# Mutational analysis of a nanobody against an ABM domain-containing protein

The starting design is a 122-residue nanobody (VHH) with no reliably predicted position on its target, an ABM domain-containing protein from the Terrabacteria group. All structures and outcomes described here are model predictions, and none comes from an experiment.

Target sequence, possibly a single domain of the protein: MQNGLTVELVTFKLNEGADEAAFLQAADAVMADTRQLPGYVRRELLKGDDGQWIDVVHWRSRADALAAAELFNTLPSAQAFGSFLDFTSLTMLHPVQALVWDN

Starting nanobody: QVQLQESGGGLVQAGDSLRLSCTTSGSTFPLLAMGWFRQAPGEEREFGASIITPGFTYYADSVKGRFTISRDNAKNTVYLQMNSLKAEDTAVYYCAATDDFRGVRPERFDYWGQGTQVTVSS

A model of the two together, with the target as the first chain:
Amino acid sequence: MQNGLTVELVTFKLNEGADEAAFLQAADAVMADTRQLPGYVRRELLKGDDGQWIDVVHWRSRADALAAAELFNTLPSAQAFGSFLDFTSLTMLHPVQALVWDN
Amino acid sequence: QVQLQESGGGLVQAGDSLRLSCTTSGSTFPLLAMGWFRQAPGEEREFGASIITPGFTYYADSVKGRFTISRDNAKNTVYLQMNSLKAEDTAVYYCAATDDFRGVRPERFDYWGQGTQVTVSS
């Protein structure tokens, strides 16, 4: 059987009045640290409509994704990134790819 | 098999503090989100507090500023420190956990403890 990647899907809005340029700098620092964690495959940070942001991280497994979050939560880069988020708007899911199509 | 066990409940007077503990077993790593819910007699189960693995915390308005959730991953334990207790805090307190976070409704949590009684007398 073939197992798909685990996709960490985090949706959120920024705190009212947040500086988007500063947020993106903090996000870039977090991405540099995240890419070094076991099981990391790929990441995109998406800017949607109406102030919605979507952070998408591909991991080799759900266990890798959850372990990475635990290892990462003590780093200043993660704390700085988190300080921009309106926590009341947050969702966090770890679906597994059921089907994948490439070009 | 994931199991949750609460402890620390009891009878206290209004204004007192109490700390609840919830120990997890049967998982090889911390669950993504853990939380405390409570249920008074004849009421629906209501959200109190949650902690999400990156360290984020979220509180119901009714307990914000009085309750503090924290986590000790080395002991697989989540705590609820309850200060300035009021009679309306009387309830069975449940620990709950999930591998996804989709908000704080009870149906979003996969694992539940048996509950511990907290009674606050005036």

Residues are numbered sequentially along each chain, not by an antibody scheme. Each step mutates the best design so far, called the parent sequence, and is compared with it. CDR1, CDR2 and CDR3 are the binder's variable loops.

## 1. p.Pro54Gly + p.Thr98Arg + p.Asp100Ser

Pro54 in CDR2 becomes glycine, while Thr98 and Asp100 in CDR3 become arginine and serine. None has an assignable partner on the target beforehand. Binding after these mutations is predicted to be weaker. The variant also lacks a dependable pose, so the loss cannot be traced to either the added flexibility or the more positive charge.

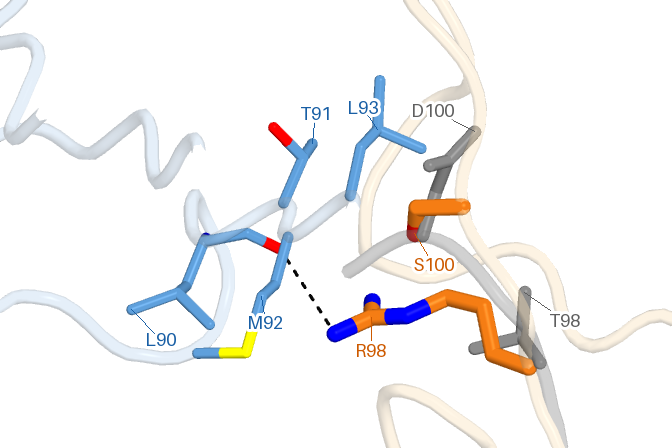
Close-up of p.Asp100Ser + p.Thr98Arg with the old binder laid onto the new pose, showing old side chains in gray, new ones in orange and target Leu90, Thr91, Met92 and Leu93 in blue. Only one of the repeated predictions is pictured each time, with dashes for its possible hydrogen bonds; the description keeps to bonds found in a majority of the models.

## 2. p.Pro54Arg

The same CDR2 proline, with no defined contacts, becomes arginine. Applied to this binder, the mutation is predicted to be neutral for binding, and it is not kept.

A pose does emerge, in which Arg54 forms salt bridges with target Glu8 and Asp55 and rests against target Phe72. It also lies near the positively charged target Arg43. Repulsion there, and the cost of stripping water from charged groups, may cancel the benefit of the salt bridges.

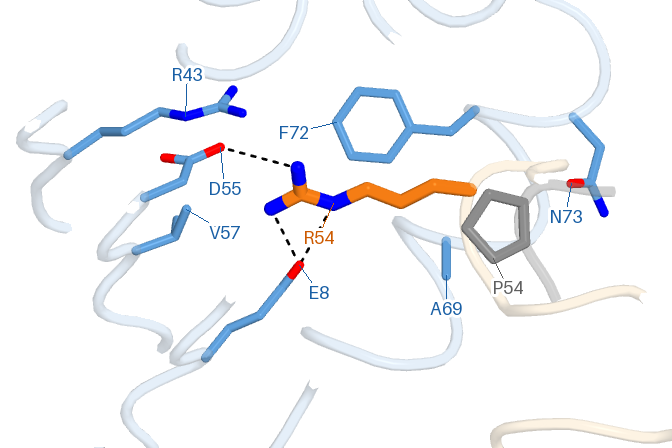
Mutation p.Pro54Arg with target residues including Glu8, Arg43, Asp55 and Phe72.

## 3. p.Tyr58Phe + p.Asp99Tyr + p.Arg102Asn

Tyr58 in CDR2 loses its hydroxyl, and the charged Asp99 and Arg102 in CDR3 become tyrosine and asparagine. Their partners in the parent sequence are unknown. The computed outcome for engagement of the target is essentially no change. Placement remains uncertain, and the mutations are dropped.

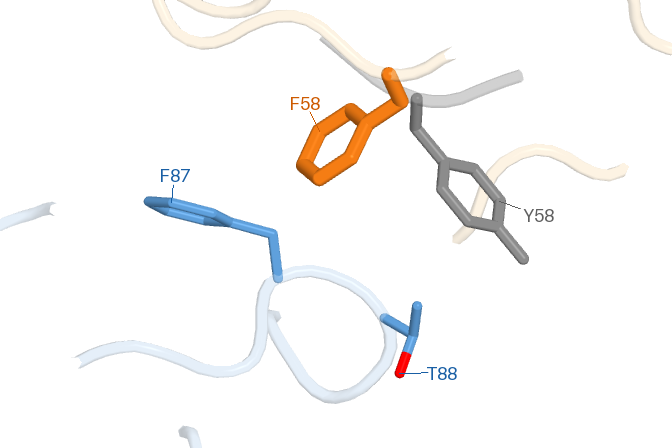
Mutation p.Tyr58Phe with target Phe87 and Thr88.

## 4. p.Thr53Glu + p.Phe56Ser

Two CDR2 residues without established contacts change, Thr53 to an acidic glutamate and Phe56 to a small serine. The predicted outcome is a loss of affinity. No trustworthy pose accompanies it. The loop may need its nonpolar character, although the two effects cannot be separated.

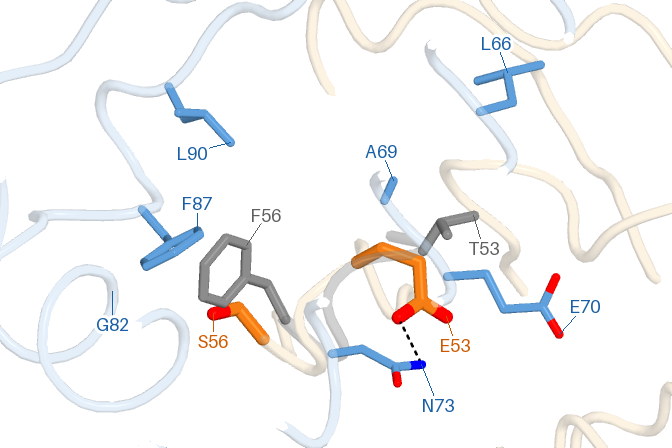
Mutations p.Thr53Glu + p.Phe56Ser with target residues including Ala69, Glu70, Gly82 and Phe87.

## 5. p.Pro54Phe + p.Phe56Tyr + p.Asp100Ser

In the still unplaced parent sequence, CDR2 gains a phenyl ring at position 54 and a hydroxyl at 56, while CDR3 loses the charge of Asp100. This variant is expected to bind about as well as the parent sequence, which is retained. An extra aromatic ring, in this combination, does not settle the binder on a site.

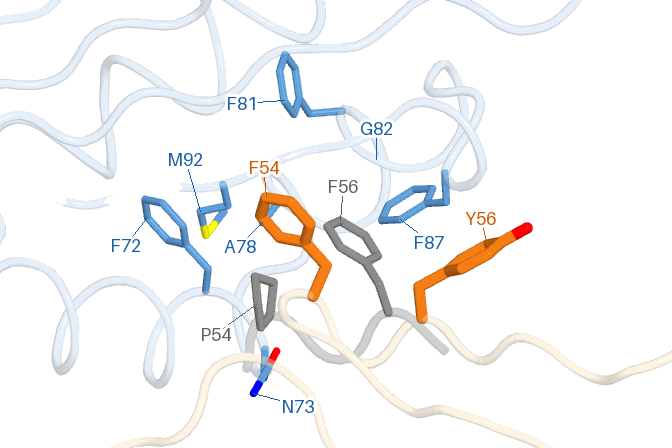
Mutations p.Pro54Phe + p.Phe56Tyr with target residues including Phe72, Phe81, Phe87 and Met92.

## 6. p.Phe29Gly + p.Phe56Tyr + p.Phe101Ile

One phenylalanine in each loop changes, none with a known partner: Phe29 in CDR1 to glycine, Phe56 in CDR2 to tyrosine and Phe101 in CDR3 to isoleucine. Modelled affinity decreases relative to the parent sequence. Removing two aromatic rings may be costly, but no reliable interface is available to confirm this.

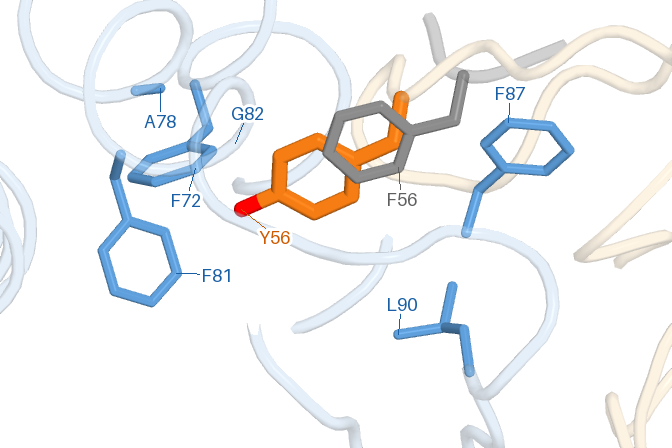
Mutation p.Phe56Tyr with target residues including Phe72, Ala78, Gly82 and Phe87.

## 7. p.Phe29Trp

Phe29 in CDR1, whose contacts are undefined, is enlarged to tryptophan. Predicted binding after this mutation is about the same. The larger ring brings no definite pose and is not carried forward.

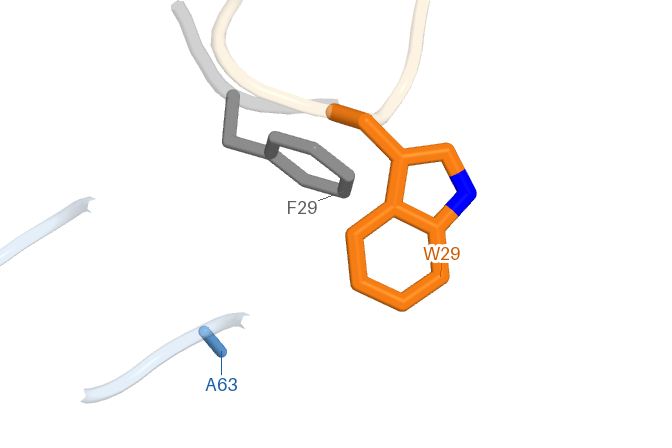
Mutation p.Phe29Trp with target Ala63, the old binder laid onto the new pose.

## 8. p.Phe29Leu

The same unplaced phenylalanine becomes leucine, which is hydrophobic but not aromatic. The mutation is predicted to be neutral for binding the target, and Phe29 stays. The pose is again unresolved. Together with step 7, this suggests that the starting design has little preference among bulky nonpolar side chains here.

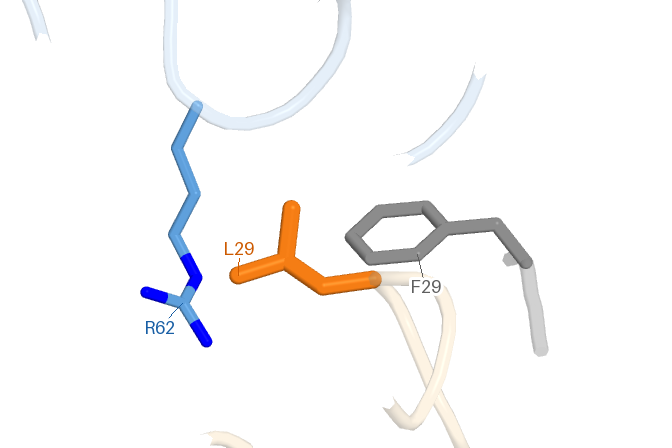
Mutation p.Phe29Leu with target Arg62, the old binder laid onto the new pose.

## 9. p.Leu32Asn + p.Thr57Tyr + p.Asp100Pro

Leu32 in CDR1 becomes a polar asparagine, Thr57 in CDR2 a bulky tyrosine and Asp100 in CDR3 a rigid proline. No contacts can be assigned to the original residues. The modelled outcome for engagement of the target is a loss. Without a credible pose, the cause remains open.

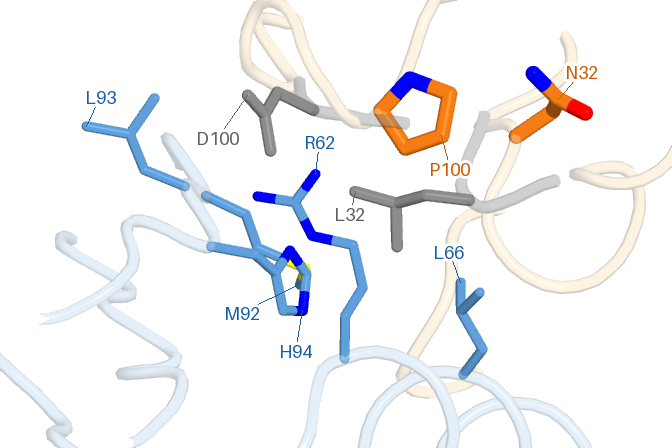
Mutations p.Asp100Pro + p.Leu32Asn with target Arg62, Leu66, Met92, Leu93 and His94.

## 10. p.Phe101Leu

Phe101 in CDR3, with no identified partner, becomes leucine. The prediction for this step is reduced affinity. There are no dependable contacts to explain it, but the mutation stands alone, so position 101 probably benefits from the size or flatness of an aromatic ring. The loss with isoleucine in step 6 is consistent with that reading.

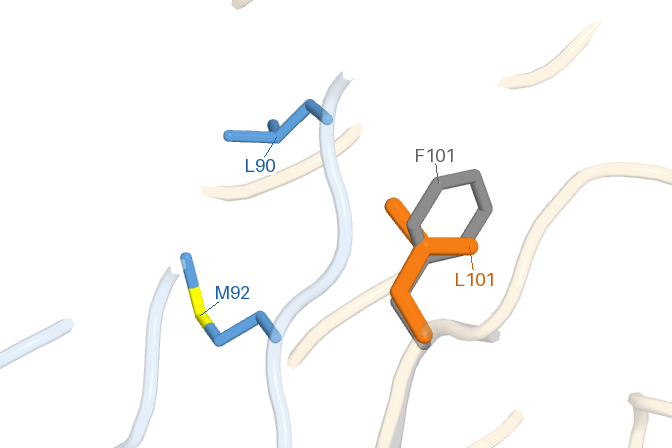
Mutation p.Phe101Leu with target Leu90 and Met92.

## 11. p.Thr57Phe

Phenylalanine replaces Thr57 in CDR2, another residue without assigned contacts. The variant is computed to differ little from the parent sequence in binding. Its position on the target is still unclear, and threonine is retained.

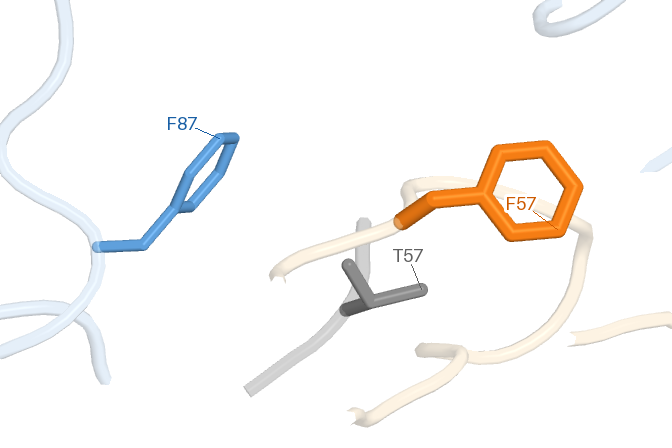
Mutation p.Thr57Phe with target Phe87.

## 12. p.Leu32Asp

Leu32 in CDR1, whose surroundings on the target are unknown, becomes a negatively charged aspartate. Predicted affinity falls below that of the parent sequence. No firm pose results, but this step and the asparagine of step 9 both fit a preference for a nonpolar residue at position 32.

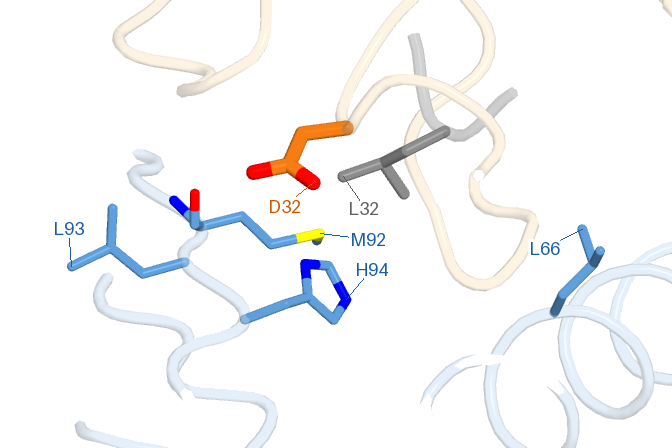
Mutation p.Leu32Asp with target Leu66, Met92, Leu93 and His94.

## 13. p.Pro30Thr + p.Asp99Arg + p.Phe101Gln

Pro30 in CDR1 becomes threonine, while in CDR3 Asp99 reverses its charge and Phe101 becomes glutamine. None has defined contacts beforehand. Binding after these mutations is expected to be weaker. The variant cannot be placed reliably. Loss of the ring at 101 is a plausible contributor given step 10, although it is not isolated here.

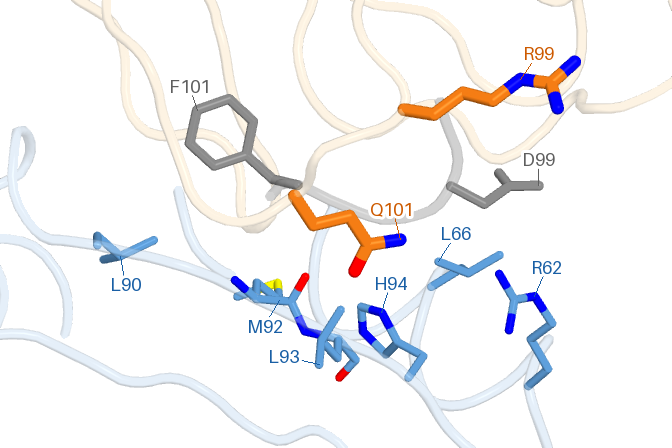
Mutations p.Phe101Gln + p.Asp99Arg with target residues including Arg62, Leu90, Met92 and His94.

## 14. p.Pro54Trp

The parent sequence is still the starting design, and its Pro54 in CDR2, with no assigned partner, becomes tryptophan. Applied to this binder, the mutation is predicted to be beneficial for binding, and the variant becomes the parent sequence.

The binder now has a defined pose. Trp54 sits among target Val10 and Met92 from the strands, Phe72 and Phe81 from the helices and Leu85 from a loop, and its backbone hydrogen-bonds to target Asn73. The large indole ring probably anchors the binder by filling this hydrophobic pocket. Glycine, arginine and phenylalanine may fill it less well, although of those only arginine is tested alone.

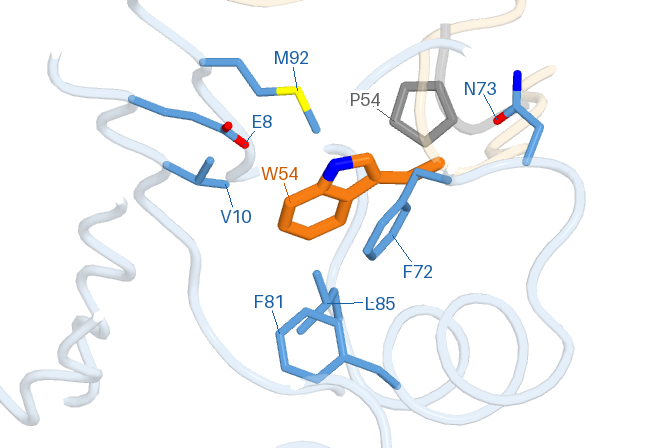
Mutation p.Pro54Trp with target residues including Val10, Phe72, Asn73, Phe81, Leu85 and Met92.

## 15. p.Thr53Val + p.Asp100Glu

Thr53 in CDR2, which touches target Ala69, becomes valine. Asp100 in CDR3, which lies against target Leu93 and hydrogen-bonds to the backbone and side chain of target His94, lengthens to glutamate. The predicted outcome for engagement of the target is an improvement, and both mutations are carried forward.

Val53 contacts target Met92 as well as Ala69, while Glu100 keeps Leu93 but loses the bonds to His94. Binder Pro30, Trp54 and Phe56 gain contacts with target Leu66, Ala69 and Phe72, respectively. Trp54 leaves target Leu85, and the backbones of Trp54 and Gly55 no longer bond to target Asn73. Better nonpolar packing appears to outweigh the lost hydrogen bonds. Exchanging a hydroxyl for a methyl at 53 suits that interpretation, but neither mutation can be credited alone.

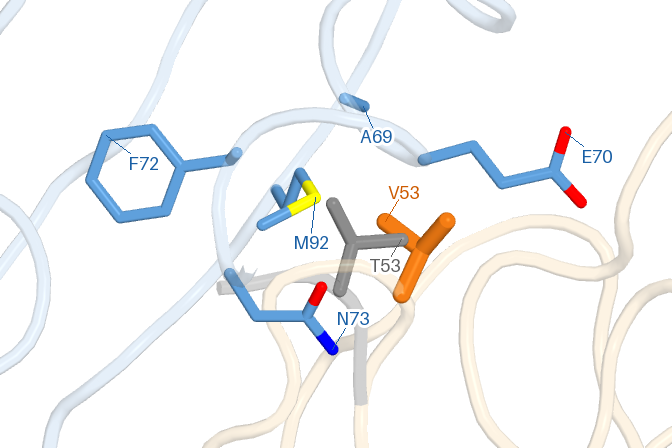
Mutation p.Thr53Val with target Ala69, Glu70, Phe72, Asn73 and Met92.

## 16. p.Pro30Val

Pro30 in CDR1, which rests on the helical target residues Leu66 and Glu70, becomes valine. The predicted outcome is no appreciable change in affinity, so the parent sequence stands. Val30 touches only Glu70, and binder Phe56 loses its contact with target Phe72. These contacts may contribute little, or their loss may be compensated.

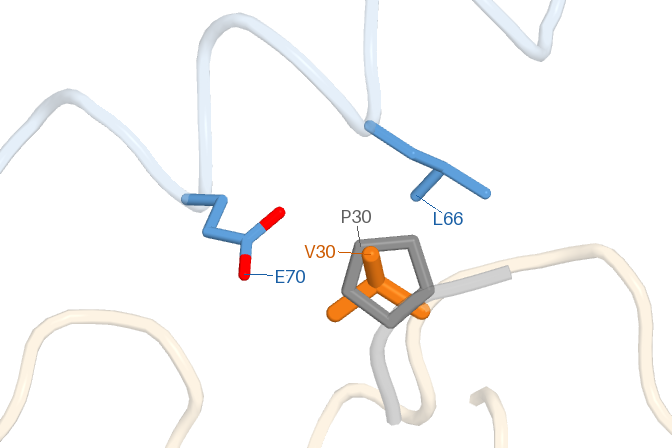
Mutation p.Pro30Val with target Leu66 and Glu70.

## 17. p.Leu32Phe + p.Gly55Ser + p.Phe101Tyr

Leu32 in CDR1, in contact with target Met92 and His94, becomes phenylalanine. Gly55 in CDR2, which only grazes target Asn73, becomes serine. Phe101 in CDR3, which lies against target Phe87 and Leu90 and shares a main-chain hydrogen bond with Met92, becomes tyrosine. This variant is modelled as a weaker binder than the parent sequence and is discarded.

Phe32 adds a contact with target Leu66, and Ser55 hydrogen-bonds to target Asn73 through both backbone and side chain. Tyr101 keeps Leu90 and the main-chain bond but loses Phe87, and binder Val53 parts from Met92. Extra bulk at 32 or 55 may disturb the packing around Met92 by more than the new hydrogen bonds repay.

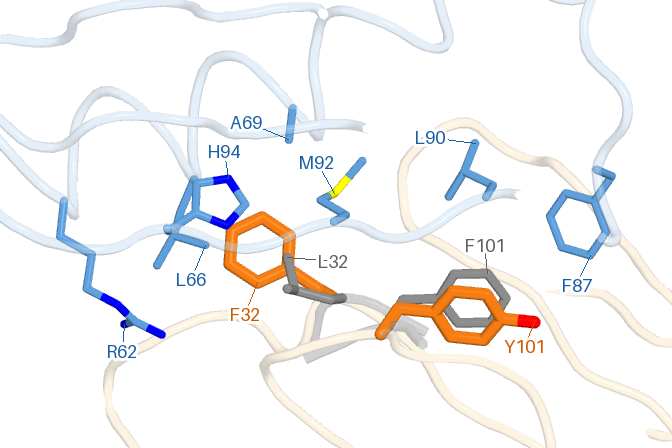
Mutations p.Leu32Phe + p.Phe101Tyr with target residues including Leu66, Phe87, Leu90, Met92 and His94.

## 18. p.Pro30Arg + p.Leu32Val + p.Phe101Tyr

In CDR1, Pro30, which touches target Leu66 and Glu70, becomes arginine, and Leu32, which touches target Met92 and His94, becomes valine. Phe101 in CDR3, beside target Phe87 and Leu90 and backbone-paired with Met92, again becomes tyrosine. Predicted affinity increases greatly relative to the parent sequence, and all three mutations are kept.

Arg30 lies along target Arg62 and hydrogen-bonds to it through its own backbone, despite their like charges. Val32 retains only Met92, and Tyr101 makes the same contacts as in step 17. Elsewhere, binder framework Arg71 gains a salt bridge with target Glu70, the backbone of binder Asp99 bonds to target Arg62, and binder Tyr58 loses target Phe87.

Because Tyr101 appears in both steps, their difference lies at positions 30, 32 and 55. A compact residue at 32 and the replacement of Pro30 may together let the binder settle against the helical face, but no single mutation can claim the gain.

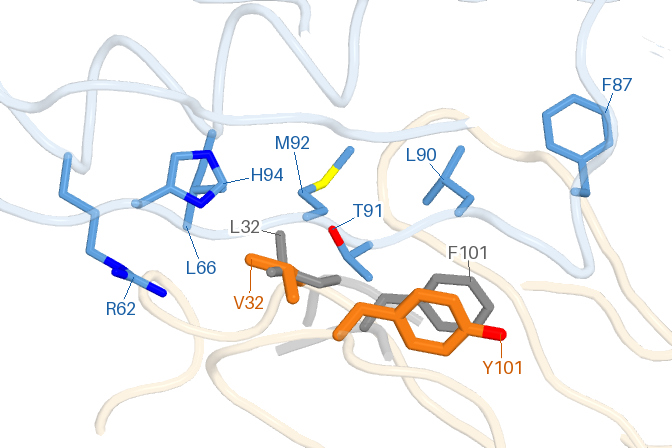
Mutations p.Phe101Tyr + p.Leu32Val with target residues including Arg62, Phe87, Leu90, Met92 and His94.

## 19. p.Gly55Gln + p.Phe56Tyr + p.Tyr58Asp

Three CDR2 residues change. Gly55, in marginal contact with target Asn73, becomes glutamine; Phe56, set against target Phe72, Gly82 and Phe87, becomes tyrosine; and Tyr58, on target Thr88, becomes aspartate. Computed binding after these mutations is about the same, and they are not adopted.

Gln55 now rests on target Asn73, and Tyr56 keeps its ring contacts while adding a hydrogen bond to the backbone of target Ala78. However, Asp58 scarcely reaches Thr88, and the salt bridge from binder Arg71 to target Glu70 disappears. The gains and losses plausibly cancel.

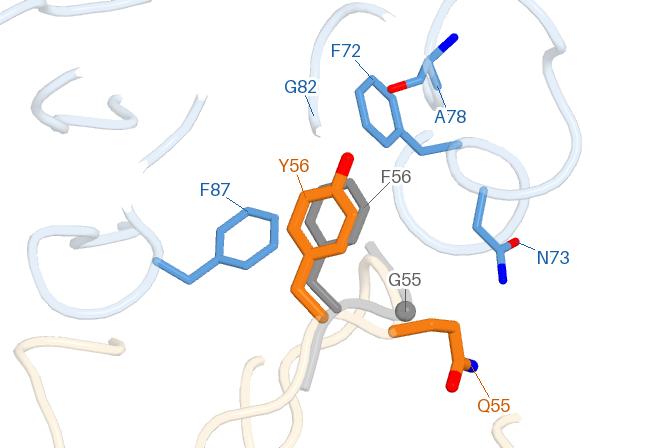
Mutations p.Phe56Tyr + p.Gly55Gln with target Phe72, Asn73, Ala78, Gly82 and Phe87.

## Final design

The best design is that of step 18, which carries p.Pro30Arg + p.Leu32Val + p.Thr53Val + p.Pro54Trp + p.Asp100Glu + p.Phe101Tyr. It is predicted to bind far better than the starting design, and its interface is modelled with confidence.

Final sequence: QVQLQESGGGLVQAGDSLRLSCTTSGSTFRLVAMGWFRQAPGEEREFGASIIVWGFTYYADSVKGRFTISRDNAKNTVYLQMNSLKAEDTAVYYCAATDEYRGVRPERFDYWGQGTQVTVSS

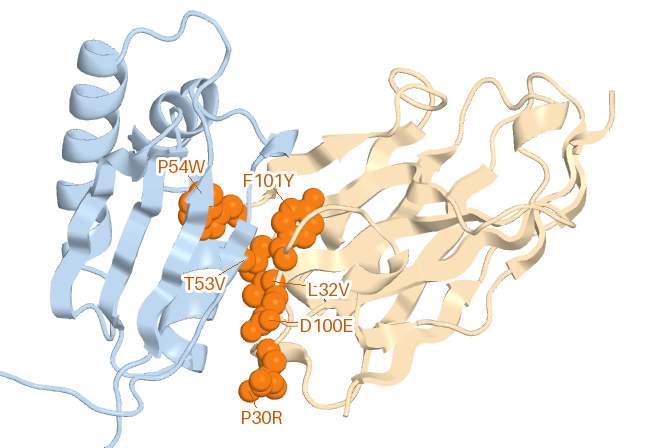
The whole final complex, with the target in pale blue, the binder in pale orange and side chains that differ from the start as orange spheres.

## What the predictions favor at this target

The predictions favor a hydrophobic CDR2 built around tryptophan at position 54, which contacts target Val10, Ala69, Phe72, Phe81 and Met92. This is the only mutation that improves predicted binding on its own. Around it, the best design has a small nonpolar Val53 on target Ala69 and Met92, an aromatic Phe56 on target Phe72, Gly82 and Phe87, and Ile52 and Tyr58 on target Leu90 and Thr88, respectively.

Along the target strand that carries Met92, the predictions favor an aromatic residue at binder position 101, with its ring on Leu90 and its backbone paired with Met92, and a compact aliphatic residue at 32. Binder Glu100 and Arg102 lie against target Leu93. Polar contacts complete the site on the helical side, where the backbones of binder Arg30 and Asp99 engage target Arg62, and framework Arg71 and Asn73 of the binder meet target Glu70.

The clearest things to avoid are aspartate at 32 and leucine at 101, each of which lowers predicted affinity in the starting design. Combined mutations also argue, less firmly, against making 53 acidic and 56 small, or enlarging 32 and 55 together. New salt bridges from position 54 and new hydrogen bonds from 55 or 56 come with no net predicted gain, so the results favor securing the hydrophobic fit first and adding polar contacts where they leave it intact.